# Editing a nanobody against TonB

The target is Protein TonB from Pseudomonadota: MSFLRSATVLAASLMIALAAHAAPKIVKKVPPDFPAEASKKGISTGVVKAKLVIEADGKVSDVEIVEAEPKRVFDRAVKAALMEWKFEPGEKTSHEVKLVFKNED

The starting nanobody, numbered sequentially along the chain: QVQLQESGGGLVQAGGSLRLSCAASGGISSIKGMAWFRQAPGKAREFAAGINIVYGFTDYEDSVKGRFTISRDNAKNTMYLQMNSLKPEDTAVYYCAAKVGDAWLLSTEPSEYDYWGKGTQVTVSS

Co-folded model of the target and the binder:
Amino acid sequence: MSFLRSATVLAASLMIALAAHAAPKIVKKVPPDFPAEASKKGISTGVVKAKLVIEADGKVSDVEIVEAEPKRVFDRAVKAALMEWKFEPGEKTSHEVKLVFKNED
Amino acid sequence: QVQLQESGGGLVQAGGSLRLSCAASGGISSIKGMAWFRQAPGKAREFAAGINIVYGFTDYEDSVKGRFTISRDNAKNTMYLQMNSLKPEDTAVYYCAAKVGDAWLLSTEPSEYDYWGKGTQVTVSS
Repeated sequence: MSFLRSATVLAASLMIALAAHAAPKIVKKVPPDFPAEASKKGISTGVVKAKLVIEADGKVSDVEIVEAEPKRVFDRAVKAALMEWKFEPGEKTSHEVKLVFKNED
Repeated sequence: QVQLQESGGGLVQAGGSLRLSCAASGGISSIKGMAWFRQAPGKAREFAAGINIVYGFTDYEDSVKGRFTISRDNAKNTMYLQMNSLKPEDTAVYYCAAKVGDAWLLSTEPSEYDYWGKGTQVTVSS
């Protein structure tokens, strides 16, 4: 009877192996809003590359704009959206993403 | 289901060129983005180049920028990777990938891509 409970310890070892270091996976994505100010200026497209700092619990703690075309048009919308993203828990890390803007009718 | 088939890999001397092709078939109207990833021995699979099918924007990993050009022939549903000025560091298995969601995201993360080719080996000798 007591020897069968030793197998439960082996199952706990498998859970440790499943928590092994892995690349972060996106769990929640929030698209950025197209800024009304951009469309008023006749800016209909944009591309922004951003670097996210992802905490161990999967939350985004910081967003840095790495490249943007046009500059300083979509930055705020990108930061607002990316701060709402969530990743699978893991080790603290950073990743780059590129977002594409298109004004639609 | 979307199916992807790579071709054009091989052995080339440093400084040479190769052109990779990725033919897409199946539910291709759902594709929003395509990319090339590469995996060198002992390394993680990494983004090399991507194209947003809907809006036409491209992106490149810094180490290939200016040497690699991604393009697409919409009539043939084929994506290309023109690789010039090849270096031994470019040696890897190259994978074609396609995503069907989030037209607003040109992702560099492998987990964001829904369909994958089997890969084609590129070997650059010094």

All structures and binding effects described here come from computation, and none has been measured.

## 1. Positions 59 and 111

The predicted binding outcome for glutamate in place of Asp59 and phenylalanine in place of Ser111 is a wash against the starting nanobody. In CDR2, Asp59 forms salt bridges with target Lys49 and Lys98. Glutamate keeps both, though it no longer packs against Lys98. In CDR3, Phe111 rests on target Lys25, which serine only grazes, while binder Glu112 loses its salt bridge to target Lys29. These shifts may cancel out. The starting nanobody remains the parent sequence, the best design so far, on which each variant is built.

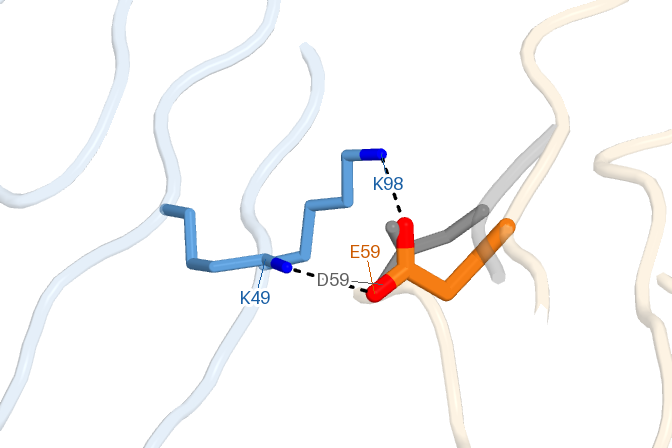
Glutamate in place of Asp59 near target Lys49 and Lys98, with the old side chain gray, the new one orange and target residues blue. Here and below, any dashes link polar atoms that lie close in one sampled model; only those that persist from model to model count as bonds in the text.

## 2. Position 105

If tryptophan is introduced in place of Leu105, the predicted verdict for binding is severe impairment. This CDR3 leucine packs against target Trp85 and Leu99. The variant cannot be placed reliably on the target, so its contacts are unknown, but the large indole may not fit the space leucine occupies. The parent sequence stays.

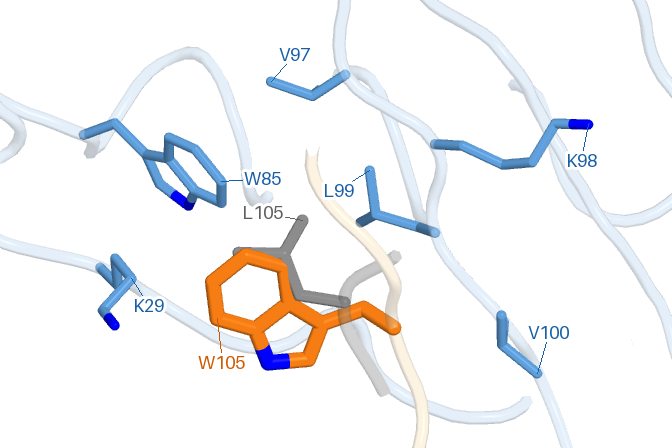
Tryptophan in place of Leu105, overlaid on the parent pose near target Trp85 and Leu99.

## 3. Position 59

Calculations indicate that serine in place of Asp59 strongly disfavors complex formation. No dependable binding geometry emerges. Serine is short and neutral, so it cannot replace the salt bridges to target Lys49 and Lys98. Since the glutamate variant holds up, negative charge seems to be what matters here. Asp59 is retained.

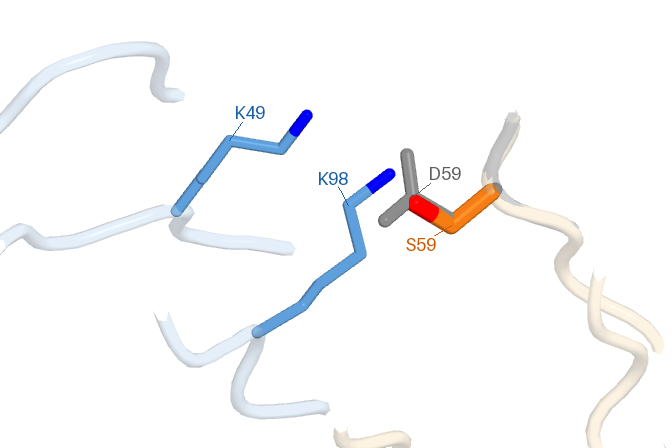
Serine in place of Asp59, overlaid on the parent pose near target Lys49 and Lys98.

## 4. Positions 57 and 59

The binder with arginine in place of Phe57 and threonine in place of Asp59 is predicted to fall far short of the parent sequence. Its position on the target is unresolved. Phe57, in CDR2, covers target Val47 and Val100, a nonpolar strand surface that seems ill suited to arginine. Threonine meanwhile removes the charge facing target Lys49 and Lys98. Either edit could be responsible, and neither is kept.

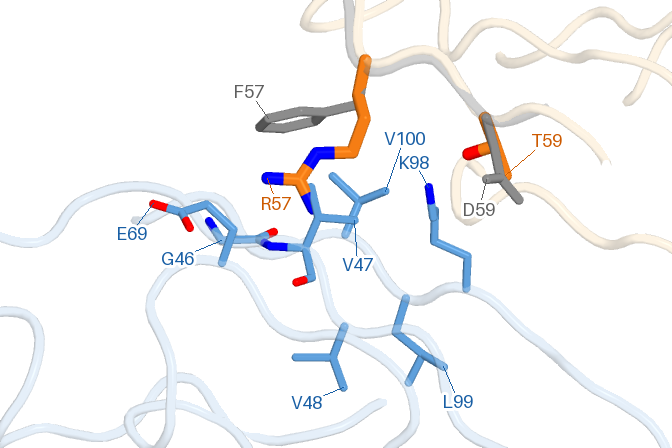
Arginine in place of Phe57 and threonine in place of Asp59, overlaid on the parent pose near target Val47, Lys98 and Val100.

## 5. Position 55

The computed binding outcome for lysine in place of Tyr55 is a large loss relative to the parent sequence. This CDR2 tyrosine lies against target Val100 and Lys102 and hydrogen-bonds to target Glu104. The variant has no trustworthy pose. Lysine could in principle pair with Glu104, but poorer nonpolar packing and repulsion from Lys102 may weigh more. The edit is dropped.

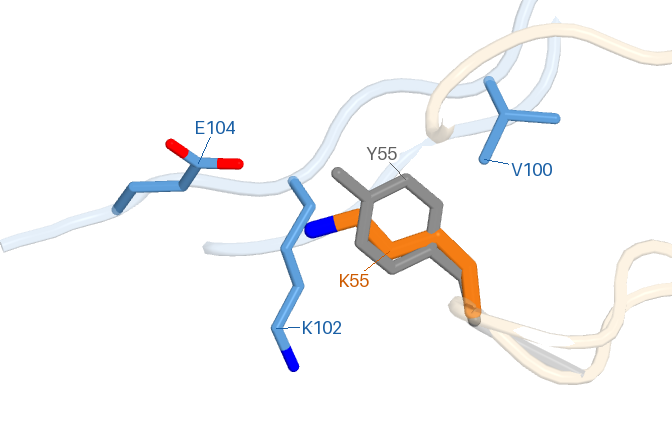
Lysine in place of Tyr55, overlaid on the parent pose near target Val100, Lys102 and Glu104.

## 6. Position 102

With asparagine in place of Asp102, the expected verdict for binding is severe impairment. Asp102, in CDR3, forms a salt bridge with Lys29 in a target loop, and the variant yields no credible complex. Asparagine nearly reproduces the shape of aspartate but lacks its charge, which points to the ion pair as the important feature. Asp102 stays.

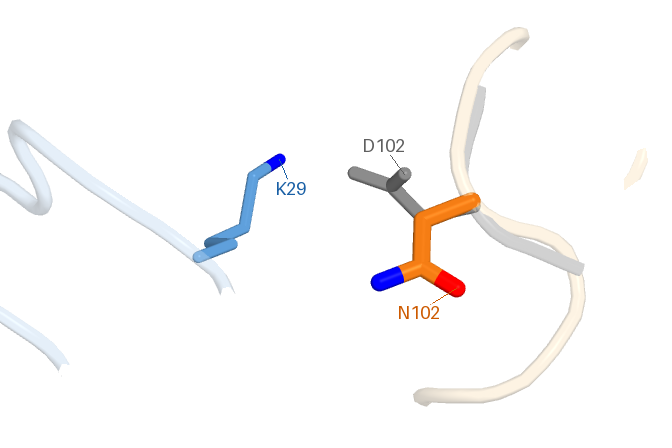
Asparagine in place of Asp102, overlaid on the parent pose near target Lys29.

## 7. Positions 59 and 106

Modelling suggests that glycine in place of Asp59, together with tryptophan in place of Leu106, strongly disfavors complex formation. Leu106, in CDR3, makes a backbone hydrogen bond with target Lys98 and packs against that residue and target Val100. Tryptophan might crowd this strand, but without a reliable pose that is conjecture. Glycine also removes the salt bridges at position 59, which could be enough by itself. Both edits are discarded.

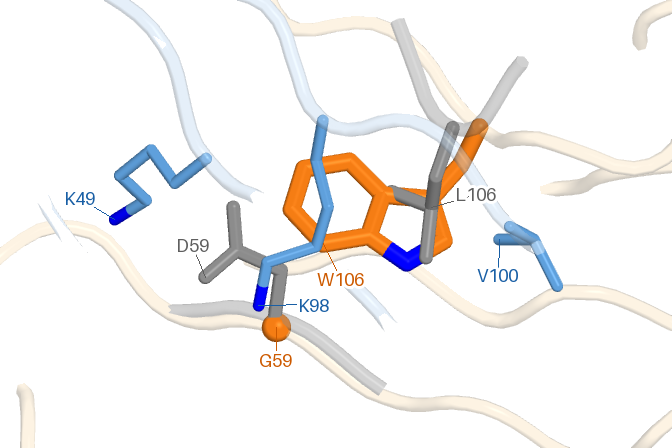
Glycine in place of Asp59 and tryptophan in place of Leu106, overlaid on the parent pose near target Lys49, Lys98 and Val100.

## 8. Positions 105 and 106

The binder with isoleucine in place of Leu105 and phenylalanine in place of Leu106 is predicted to underperform the parent sequence. Ile105 still touches target Trp85 but trades target Leu99 for Lys29. Phe106 keeps the backbone bond and packing with target Lys98 but loses Val100. Both side chains remain hydrophobic, so the cost probably lies in their shape, though it cannot be assigned to one of them. The leucines stay.

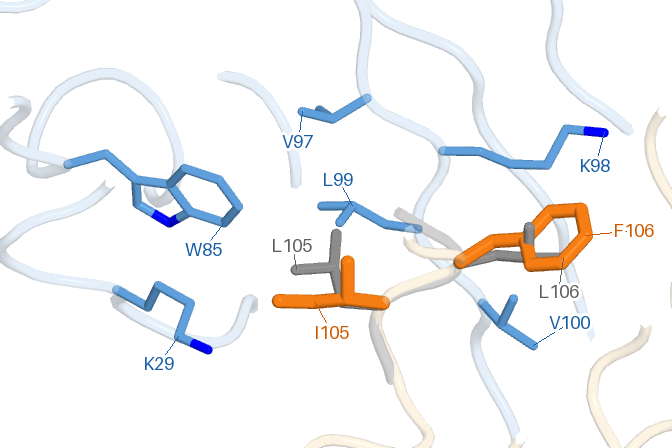
Isoleucine in place of Leu105 and phenylalanine in place of Leu106, near target Lys29, Trp85, Lys98, Leu99 and Val100.

## 9. Position 108

For arginine in place of Thr108, the predicted binding outcome is a wash against the parent sequence. This CDR3 threonine only brushes target Glu96. Arginine forms a salt bridge with it but also brings positive charge close to target Lys49, so attraction and repulsion plausibly offset each other. The edit is not carried forward.

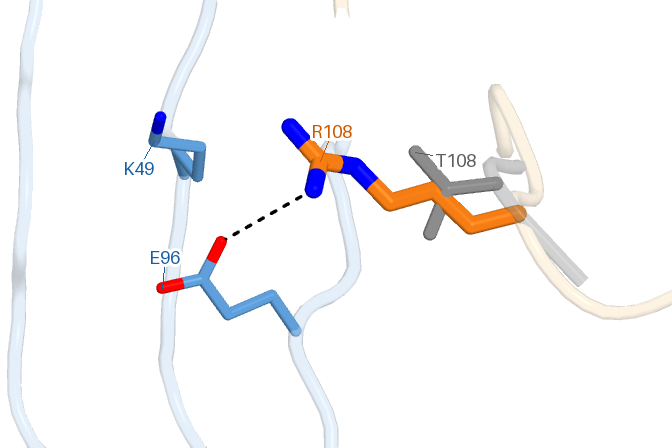
Arginine in place of Thr108, near target Lys49 and Glu96.

## 10. Position 59

If proline is introduced in place of Asp59, the computed verdict for binding is severe impairment. The binder finds no well-defined placement. Like serine, proline offers no charge to target Lys49 and Lys98. Its ring may also distort the backbone beside binder Thr58, which hydrogen-bonds to Lys98. The parent sequence is unchanged.

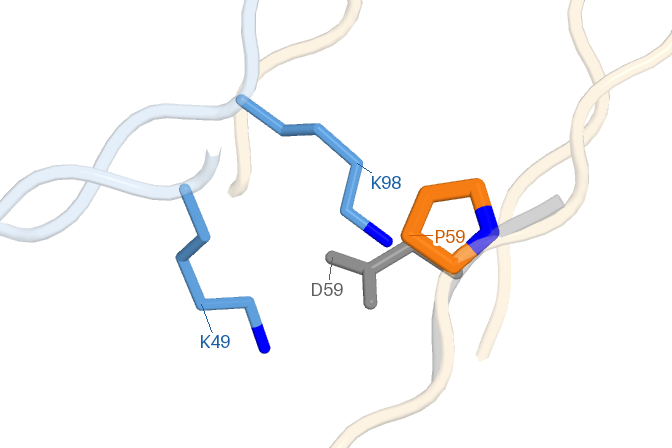
Proline in place of Asp59, overlaid on the parent pose near target Lys49 and Lys98.

## 11. Position 106

Calculations indicate that proline in place of Leu106 strongly disfavors complex formation, leaving the pose uncertain. Leucine holds target Lys98 through a backbone hydrogen bond as well as through its side chain. Proline has no amide hydrogen and restricts the backbone, so it probably disrupts this pairing with the target strand. Leu106 is retained.

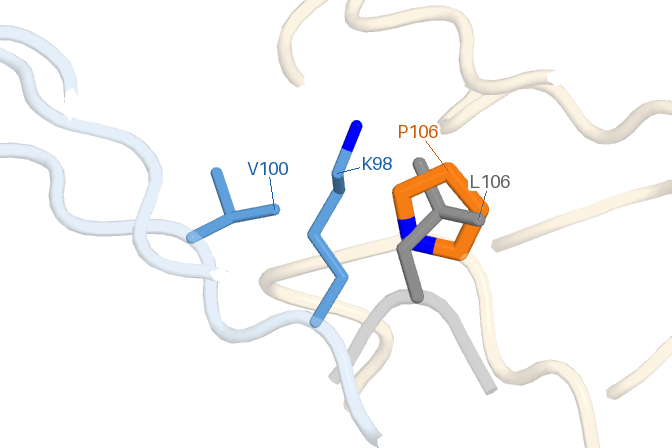
Proline in place of Leu106, overlaid on the parent pose near target Lys98 and Val100.

## 12. Position 109

The binder with leucine in place of Glu109 is predicted to outbind the parent sequence. The CDR3 glutamate makes only glancing contact with target Pro24, whereas leucine settles against target Pro24, Ile26, Phe87 and His95. Covering this largely nonpolar patch with an uncharged side chain is the likely benefit. Nearby, binder Leu105 gains target Val97, while binder Trp104 loses target Val30 and binder Leu106 stops packing against target Lys98. This variant becomes the parent sequence.

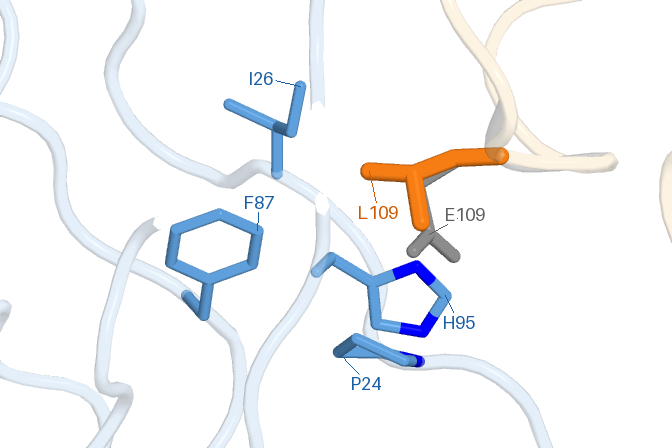
Leucine in place of Glu109, with the earlier binder overlaid on the variant's pose, near target Pro24, Ile26, Phe87 and His95.

## 13. Position 104

The modelled binding outcome for lysine in place of Trp104 is a large loss relative to the parent sequence. This CDR3 tryptophan packs among target Lys29, Pro31, Pro32, Trp85 and Leu99, and its backbone hydrogen-bonds to that of target Val100. No convincing complex forms with lysine. A slender, charged side chain presumably cannot fill this broad, mostly nonpolar site, and it may repel Lys29. Trp104 stays.

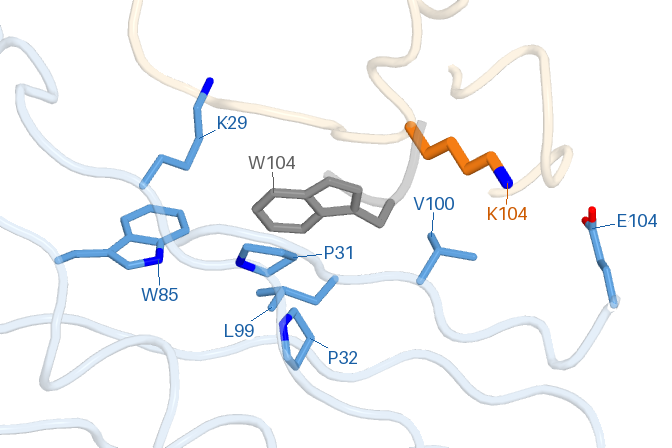
Lysine in place of Trp104, overlaid on the parent pose near target Lys29, Pro31, Pro32, Trp85, Leu99 and Val100.

## 14. Position 55

With arginine in place of Tyr55, the predicted verdict for binding is severe impairment. As with lysine, the pose is unresolved. The shared result suggests that a positive side chain is a poor substitute for the tyrosine's packing against target Val100 and Lys102, even with target Glu104 nearby. The edit is set aside.

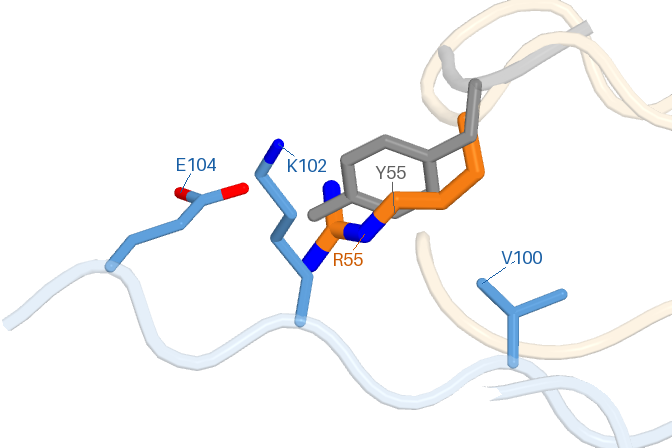
Arginine in place of Tyr55, overlaid on the parent pose near target Val100, Lys102 and Glu104.

## 15. Position 57

Modelling indicates that tyrosine in place of Phe57 is about neutral toward complex formation. Either ring covers target Val47 and Val100, and the added hydroxyl finds no evident hydrogen-bond partner. Binder Leu106 regains its packing against target Lys98, to little apparent effect. The parent sequence keeps Phe57.

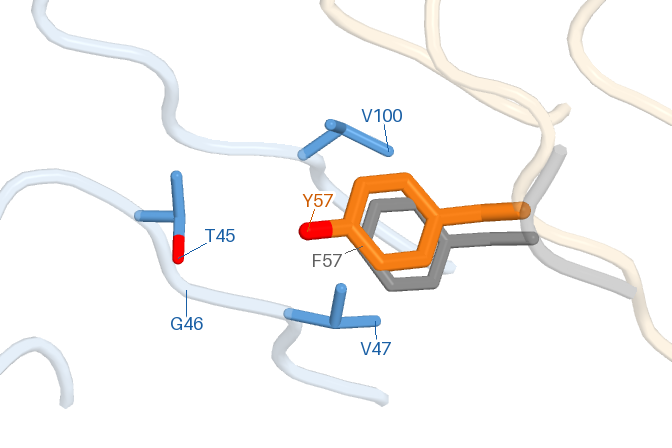
Tyrosine in place of Phe57, near target Thr45, Gly46, Val47 and Val100.

## 16. Positions 55 and 57

The binder with leucine in place of Tyr55 and tyrosine in place of Phe57 is expected to outbind the parent sequence. Leu55 gives up the hydrogen bond to target Glu104, keeps target Val100 and Lys102, and adds Thr45. Tyr57 now reaches target Gly46 as well as Val47 and Val100. Elsewhere, binder Asn52 gains target Val100, binder Trp104 recovers target Val30, and binder Leu106 packs against target Lys98, while binder Leu105 loses target Leu99.

Because Tyr57 alone is neutral, Leu55 appears to make the difference, although it may need Tyr57 beside it. The smaller nonpolar side chain may let CDR2 sit more snugly on the target strands. Both edits enter the parent sequence.

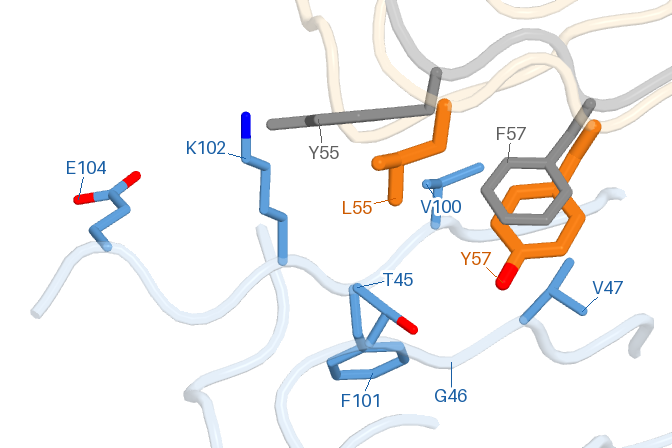
Leucine in place of Tyr55 and tyrosine in place of Phe57, near target Thr45, Gly46, Val47, Val100, Lys102 and Glu104.

## 17. Position 106

The predicted binding outcome for methionine in place of Leu106 is a gain over the parent sequence. In the current parent, leucine has its backbone bond and packing with target Lys98 but no longer reaches target Val100. Methionine keeps the former and restores the latter, while binder Asp102 loses some packing against target Lys29. A flexible, unbranched chain may follow this strand better than leucine or the rings tried earlier. Met106 is carried forward.

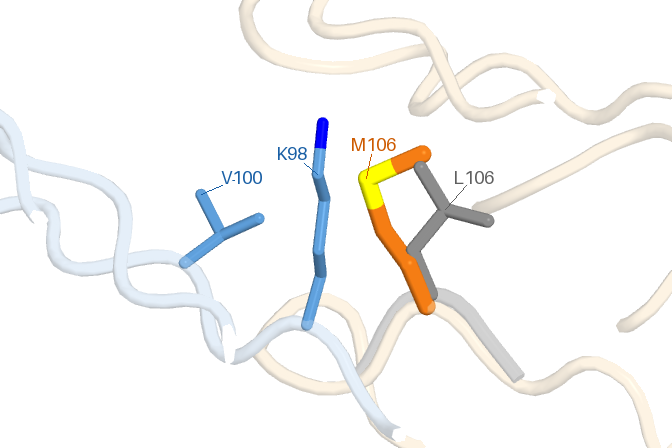
Methionine in place of Leu106, near target Lys98 and Val100.

## 18. Positions 104 and 105

If phenylalanine in place of Trp104 and threonine in place of Leu105 are introduced together, the computed verdict for binding is severe impairment. The variant cannot be positioned with confidence. Phenylalanine offers a smaller ring to the site formed by target Lys29 through Pro32, Trp85 and Leu99. Threonine is shorter and more polar than the leucine lying against Trp85. Both edits could weaken the packing, but their effects cannot be separated, and neither is kept.

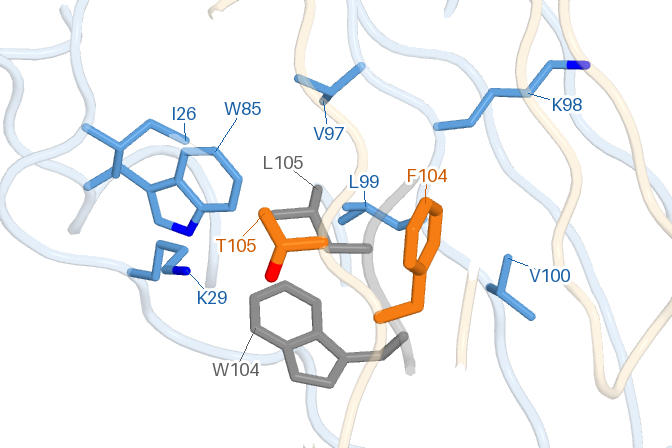
Phenylalanine in place of Trp104 and threonine in place of Leu105, overlaid on the parent pose near target Lys29, Trp85, Leu99 and Val100.

## The resulting design and what TonB favors

The best design overall is variant 17, which carries Leu55, Tyr57, Met106 and Leu109. It is predicted to bind far better than the starting nanobody, and its interface is modelled with confidence.

Its sequence is: QVQLQESGGGLVQAGGSLRLSCAASGGISSIKGMAWFRQAPGKAREFAAGINIVLGYTDYEDSVKGRFTISRDNAKNTMYLQMNSLKPEDTAVYYCAAKVGDAWLMSTLPSEYDYWGKGTQVTVSS

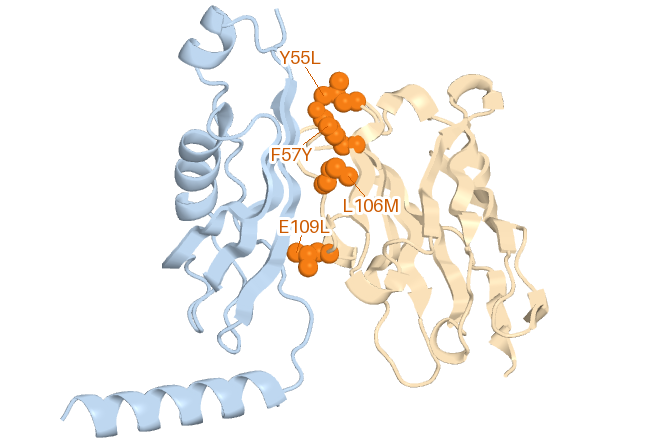
The whole final complex, with the target pale blue, the binder pale orange and side chains that differ from the start as orange spheres.

The predictions favor a binder that grips the target strand around Lys98 and Val100 through backbone hydrogen bonds from binder positions 58, 104 and 106, surrounded by well-fitted nonpolar side chains. In CDR3, that means tryptophan at 104 for the broad site around target Pro31, Pro32 and Trp85, with leucine beside it at 105. Methionine suits 106, across target Lys98 and Val100, and leucine suits 109, against target Pro24, Ile26 and His95. In CDR2, they favor leucine at 55 and an aromatic ring at 57 over target Val47 and Val100, with tyrosine as the ring tested alongside Leu55.

The target's lysines call for acidic partners, at binder position 59 for Lys98 and at 102 for Lys29, which also pairs with binder Glu112. The predictions argue against neutralizing 59 or 102, putting positive charge at 55 or 104, enlarging 105 to tryptophan, or placing proline at 106. A new salt bridge beside a like charge, as at 108, brings no predicted benefit. The computed gains come instead with closer nonpolar packing that leaves the key acids and backbone bonds intact.